# Fitting a minibinder to the exposed strands of a spore cortex-lytic protein

A surface built from β-strands poses a mixed chemical problem. Its hydrophobic side chains invite burial, but they lie among charges and backbone groups that need new partners once water is displaced. The site studied here, on a spore cortex-lytic protein from Eubacteriales, was of this kind.

Target sequence, possibly a single domain of the protein: MASIGTIVTRVYTSRAQLPVPGATVAVTQRAGGGRHTLLALRVTDENGRTAPIRVATPEPSASESPGTESPFAVCDIWVEVPGYEMLLVENVQVFPNTETLQELELIPLPEQTSSSTRGEIVDIPPQDL

Starting minibinder, 63 residues: MEIIYVKTRKELQKVAEKYENPDNNVEIKAGLYETEKYRVLLKIRITLPDGEIVDILLIEDLN

All structures and outcomes were computed, with effects taken from the scoring of predicted interfaces, and none was tested experimentally.

In the starting model, the binder's first helix lay against target L41, R42 and V43, with binder R9 reaching target E80. Its second strand ran from target H36 toward W78 and M86, and its third met target T24 and P82. Each step applied a set of edits to the current lead, initially this starting design.

## Step 1: A16->L, I28->F and I44->Y

Predicted binding was far weaker with A16->L, I28->F and I44->Y. Binder A16 had rested on target L41, which I44 grazed, while I28 lay against target W78 and M86. The variant could not be placed reliably. Every edit added bulk, so crowding was a plausible cause.

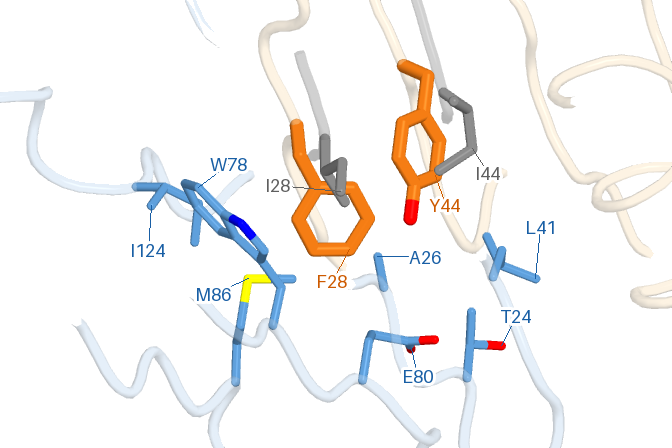
I28->F and I44->Y near target L41, W78 and M86, with old side chains in gray, new ones in orange and target residues in blue. These views use one predicted model apiece and draw its polar contacts as dashes; only those that persist from model to model count as bonds in the text.

## Step 2: V26->S, G31->F and Y33->F

Together, V26->S, G31->F and Y33->F were predicted to destabilize the complex greatly. Binder V26 had shared a backbone hydrogen bond with target H36 and nestled against H36, T37 and L38, whereas G31 and Y33 only brushed target I121. No dependable arrangement emerged. Serine offers less nonpolar surface and favors strands less than valine, which may have contributed.

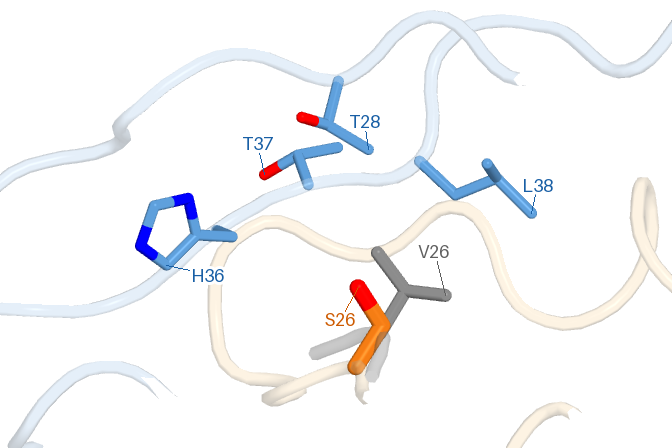
V26->S beside target H36, T37 and L38.

## Step 3: K10->F, V26->K and G31->A

Predicted affinity decreased sharply after K10->F, V26->K and G31->A. Binder K10 and G31 had been marginal to the interface, leaving V26 as the main contact altered. A charged lysine may have suited the patch around target L38 poorly, but the binding geometry was unresolved and, as in step 2, a flexible glycine was also lost.

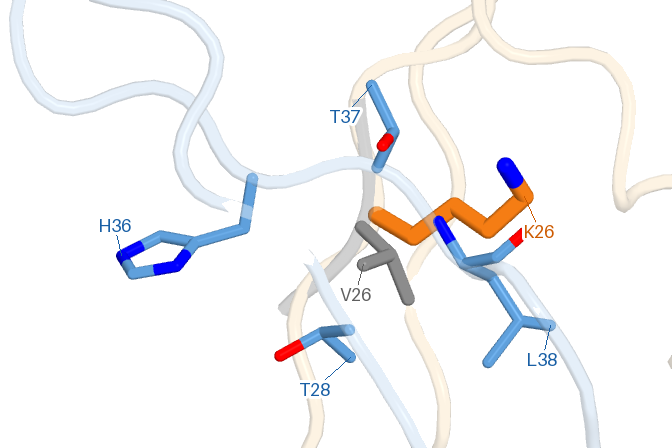
V26->K near target H36, T37 and L38, with the variant laid onto the earlier design's pose.

## Step 4: N24->Y, N25->Y and E34->K

The edits N24->Y, N25->Y and E34->K were predicted to strengthen binding and were carried forward. Binder N25 had touched target R35 and hydrogen-bonded to the H36 backbone. Y25 gave up that bond but lay against both target A31 and R35, plausibly because a ring covers more surface. Binder Y24 remained peripheral, K34 reached target G119, and the binder shifted, so no single edit could be credited.

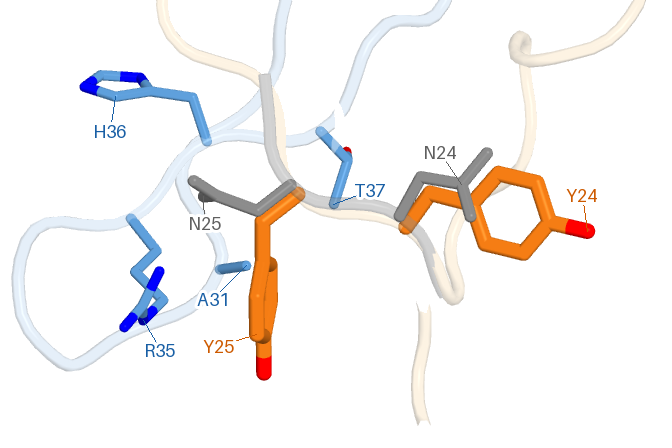
N25->Y and N24->Y beside target A31, R35, H36 and T37.

## Step 5: E27->K, L32->G and K34->R

With E27->K, L32->G and K34->R, the design was inferior by the score. Binder positions 32 and 34 lost their respective contacts with target V122 and G119, and position 27 had no stable partner before or after. The binder also moved, parting I28 from target M86. Reduced packing overall may have been responsible.

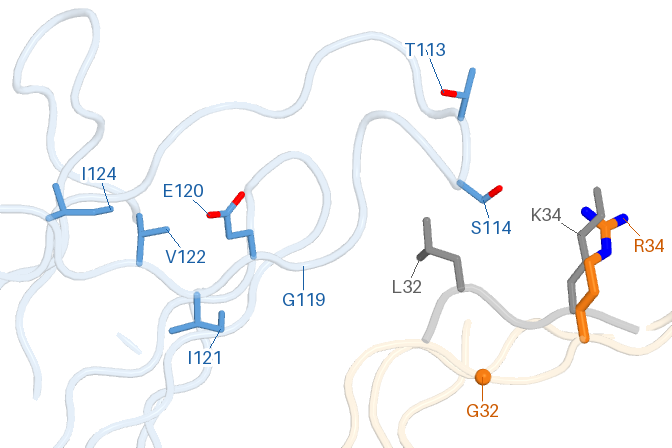
K34->R and L32->G near target G119, I121 and V122.

## Step 6: Y5->K, L32->G and Y33->P

Predicted binding was essentially unchanged by Y5->K, L32->G and Y33->P, and the current lead was retained. Binder L32 and Y33 had leaned on target V122 and I121, and neither replacement did so, while position 5 stayed out of contact. These loop contacts therefore seemed dispensable in this design.

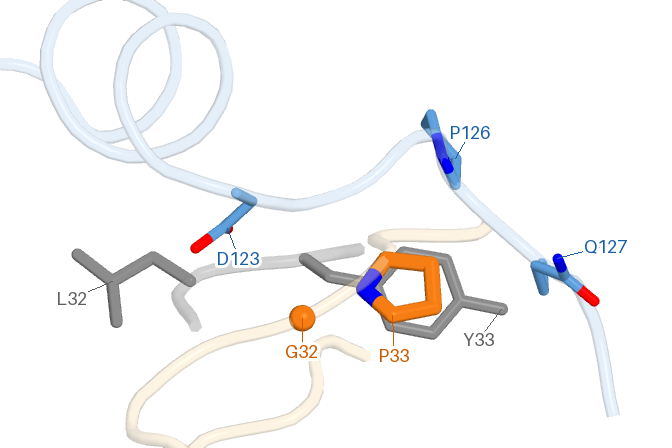
L32->G and Y33->P near target D123, P126 and Q127, with the old binder laid onto the new pose.

## Step 7: Q13->D, N21->T and K34->Q

Combining Q13->D, N21->T and K34->Q made predicted binding much weaker. Binder Q13 had lain along target L41 and R42 and hydrogen-bonded to the V43 backbone. In the shifted complex, D13 kept only L41. Aspartate is shorter and lacks glutamine's amide donor, a likely handicap here. Binder T21 preserved a backbone bond with target L38, and Q34 lost target G119.

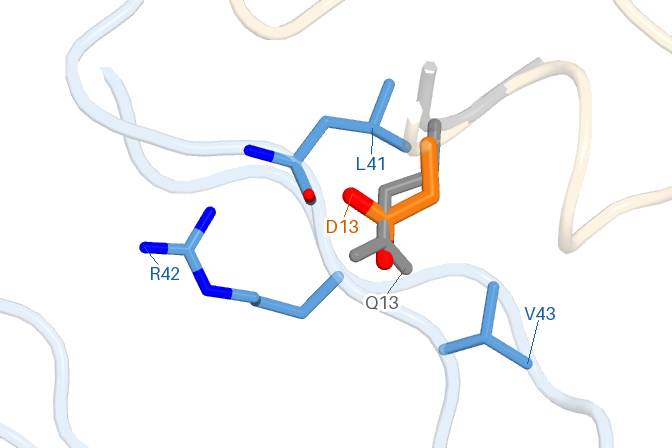
Q13->D beside target L41, R42 and V43.

## Step 8: Y25->L, I28->Y and Y33->W

A large decrease in predicted affinity followed Y25->L, I28->Y and Y33->W. Binder L25 lost target A31, Y28 exchanged target M86 for A26 while keeping W78, and W33 stayed on target I121. As the binder shifted, R9 lost its bond to the target E80 backbone and I44 left target L41. A ring at position 28 may have been too bulky, consistent with step 1.

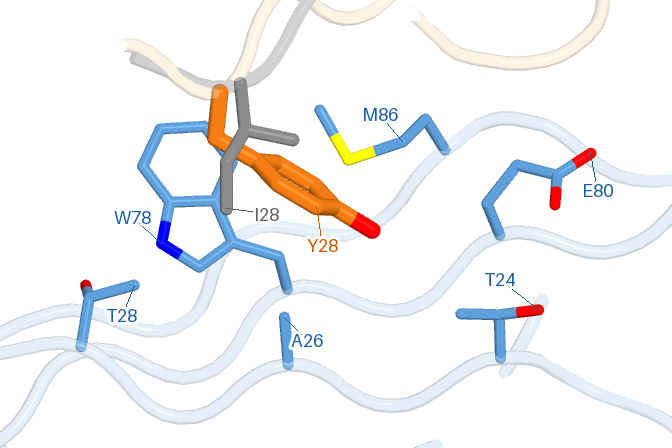
I28->Y among target A26, W78, E80 and M86.

## Step 9: E20->S, P22->N and A30->Y

The set E20->S, P22->N and A30->Y was predicted to weaken binding. Binder E20 had stretched along target L38 to A40, bonding to the L41 backbone and forming a salt bridge with R42. Short, neutral serine only skimmed this segment, and new contacts between binder N21 and target L39 apparently did not compensate. Binder Y30 remained on target M86, which I28 lost, and position 22 stayed peripheral.

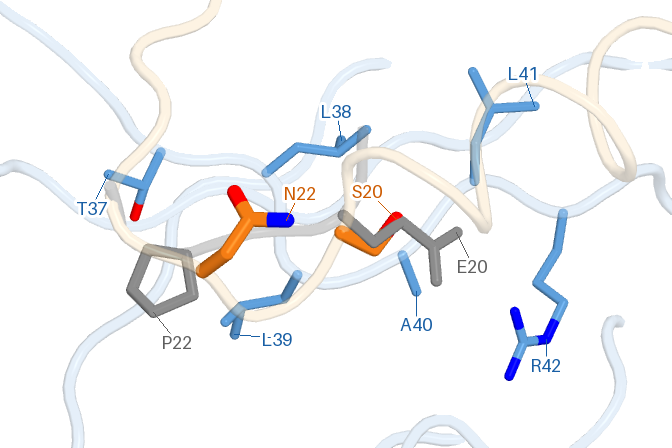
E20->S and P22->N along target T37 to R42.

## Step 10: L12->G, E27->R and T47->S

The variant carrying L12->G, E27->R and T47->S was far inferior by the score. Binder L12 had covered target L41, which glycine hardly reached, whereas positions 27 and 47 had little contact to lose. The binder shifted, bringing K10 onto target V43 and I28 off target M86. Glycine probably both removed hydrophobic cover and loosened the helix.

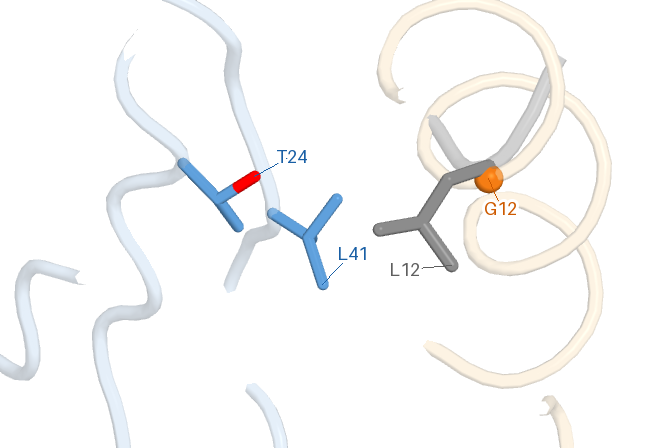
L12->G near target T24 and L41.

## Step 11: M1->P, K34->I and I44->L

Predicted affinity increased with M1->P, K34->I and I44->L, and this variant became the current lead. Binder L44 sat on target L41 as isoleucine had, and position 1 stayed out of contact. Position 34 lost target G119, and binder I28 lost target M86. The contacts did not explain the gain, but suggested that neither lost contact was essential.

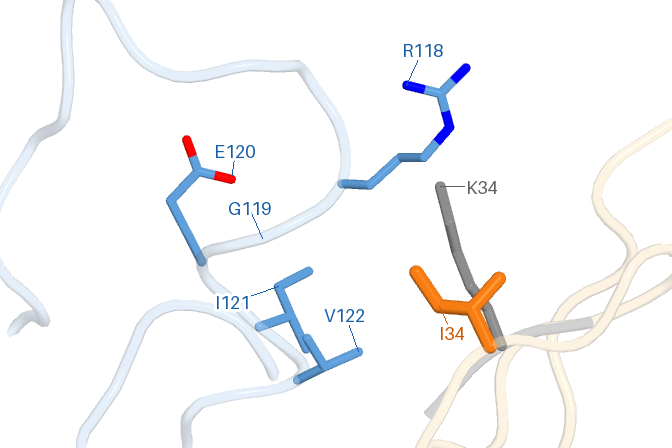
K34->I near target R118, G119 and E120.

## Step 12: Y25->R, I28->R and G31->Y

Introducing Y25->R, I28->R and G31->Y was predicted to destabilize the complex severely. Binder Y25 had covered target A31, R35 and T37, I28 had met target W78, and G31 had no steady partner. The variant's placement was uncertain. In the old geometry, arginines would have faced the like charge of target R35 and the nonpolar surface at W78, both plausibly unfavorable.

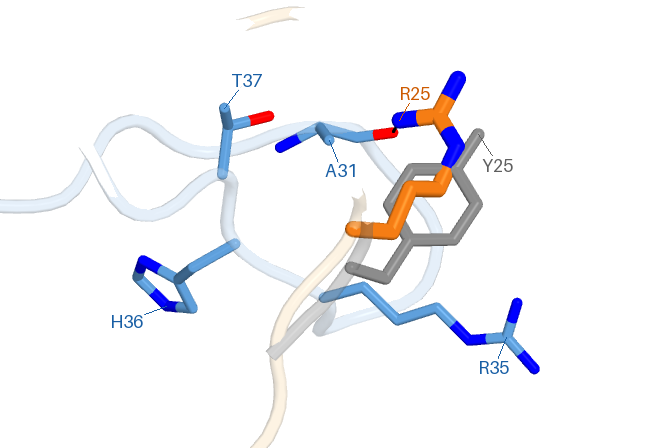
Y25->R beside target A31, R35 and T37.

## Step 13: R9->I, L12->N and I28->L

After R9->I, L12->N and I28->L, predicted binding was far weaker. Binder R9 had formed a salt bridge with target E80 and hydrogen bonds to T24 and the G22 and E80 backbones. Isoleucine retained only the contact with target V43. Binder N12 put a polar group against target L41 and V43, and L28 met target T28 and W78. The binder moved, gaining some third-strand packing but detaching Q13. The lost polar network was a likely, though not isolated, cause.

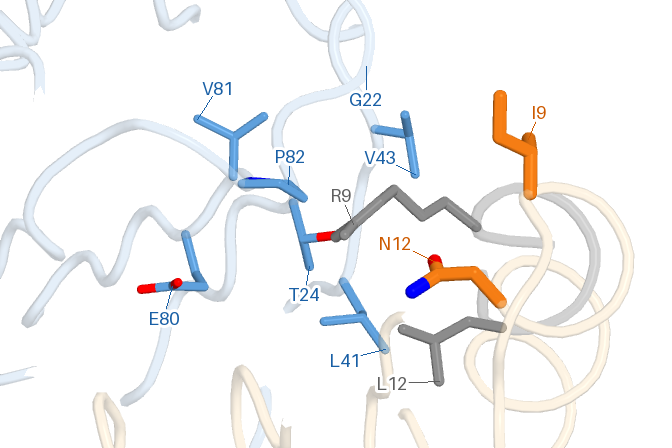
R9->I and L12->N among target G22, T24, L41, V43 and E80.

## Step 14: Q13->E, Y25->D and L41->I

Predicted affinity decreased with the binder edits Q13->E, Y25->D and L41->I. E13 kept its packing but lost the bond to the target V43 backbone, as expected if a donor was needed. D25 gained a salt bridge with target R35 while giving up A31 and T37, and binder I41 drew back from target P82. The new charge pair apparently did not repay these losses.

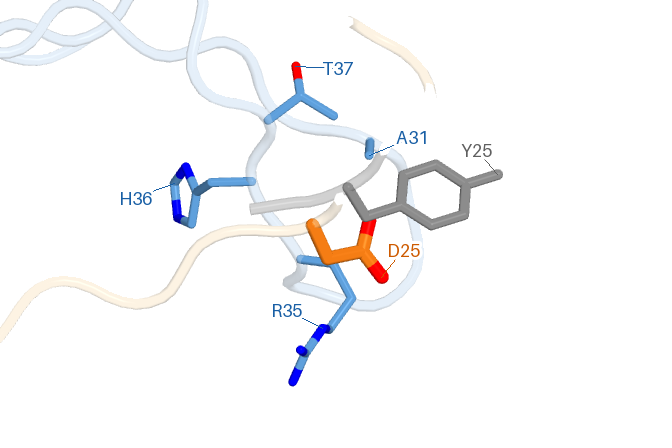
Y25->D beside target A31, R35 and T37.

## Step 15: A30->K, K37->D and L48->Y

The edits A30->K, K37->D and L48->Y were predicted to stabilize the complex and entered the current lead. Binder A30 had touched only target M86. Lysine kept that contact and added a salt bridge with target E80 and a hydrogen bond to the V81 backbone. Its long, amine-tipped chain offered the likeliest explanation, although binder D37 and Y48, without steady target contacts, could have acted indirectly.

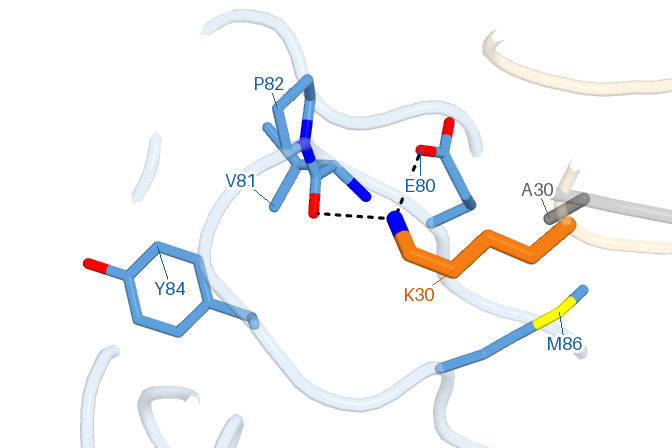
A30->K among target E80, V81 and M86.

## Step 16: A16->I, Y24->R and Y33->A

Much weaker predicted binding resulted from A16->I, Y24->R and Y33->A. Binder I16 touched target L38 as well as L41, R24 stayed peripheral, and A33 lost tyrosine's contact with target P126. The contacts gave no clear cause. Because Y33 had been replaced without penalty in step 6, bulk at position 16, also added in step 1, was a reasonable suspect.

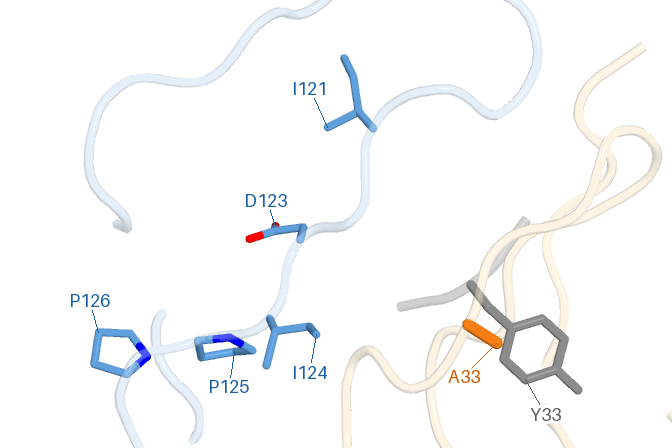
Y33->A near target I121, I124 and P126.

## Step 17: Q13->E, Y25->D and K43->G

Together, Q13->E, Y25->D and K43->G were predicted to weaken binding greatly. Binder Q13 had bonded to the target V43 backbone, Y25 had covered target A31, R35 and T37, and K43 had merely grazed target P126. No reliable complex was obtained. The first two edits had accompanied a smaller loss in step 14, so glycine may have further unsettled the third strand, although the backgrounds differed.

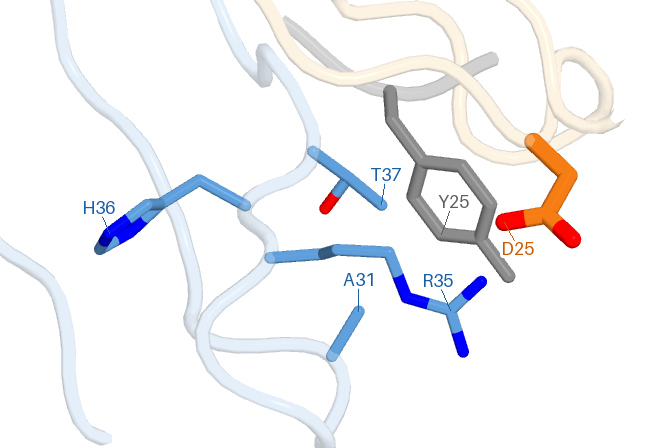
Y25->D near target A31, R35 and T37, with the variant laid onto the earlier design's pose.

## The resulting design

The best design came from step 15 and was far superior to the start by the score. It carried M1->P, N24->Y, N25->Y, A30->K, E34->I (by way of lysine), K37->D, I44->L and L48->Y.

Final sequence: PEIIYVKTRKELQKVAEKYENPDYYVEIKKGLYITEDYRVLLKLRITYPDGEIVDILLIEDLN

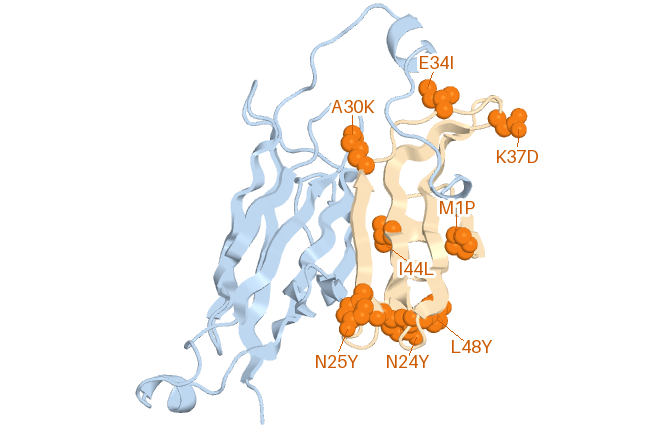
The final complex, with the target in pale blue, the binder in pale orange and side chains that differ from the start as orange spheres.

## What the predictions favored

The predictions favored aliphatic packing bordered by long polar side chains. Binder L12, a small A16 and L44 enclosed target L41, while I28 met target W78 and M86 and L42 met target T24 and E80. Binder V26 combined packing with a backbone bond to target H36, and an aromatic Y25 covered target A31, R35 and T37. Around these, the preferred design placed cationic R9 and K30 at target E80, the Q13 amide at the target V43 backbone, and acidic E20 at target R42. Each of those charged side chains also bonded to the target's backbone.

Because edits came in groups, the features to avoid remained inferences. The predictions disfavored designs with added bulk at binder position 16, rings or charge at 28, polar residues at 26, or glycine or asparagine at 12. They likewise disfavored those with an acid at 13, or without arginine at 9, glutamate at 20 or the tyrosine gained at 25.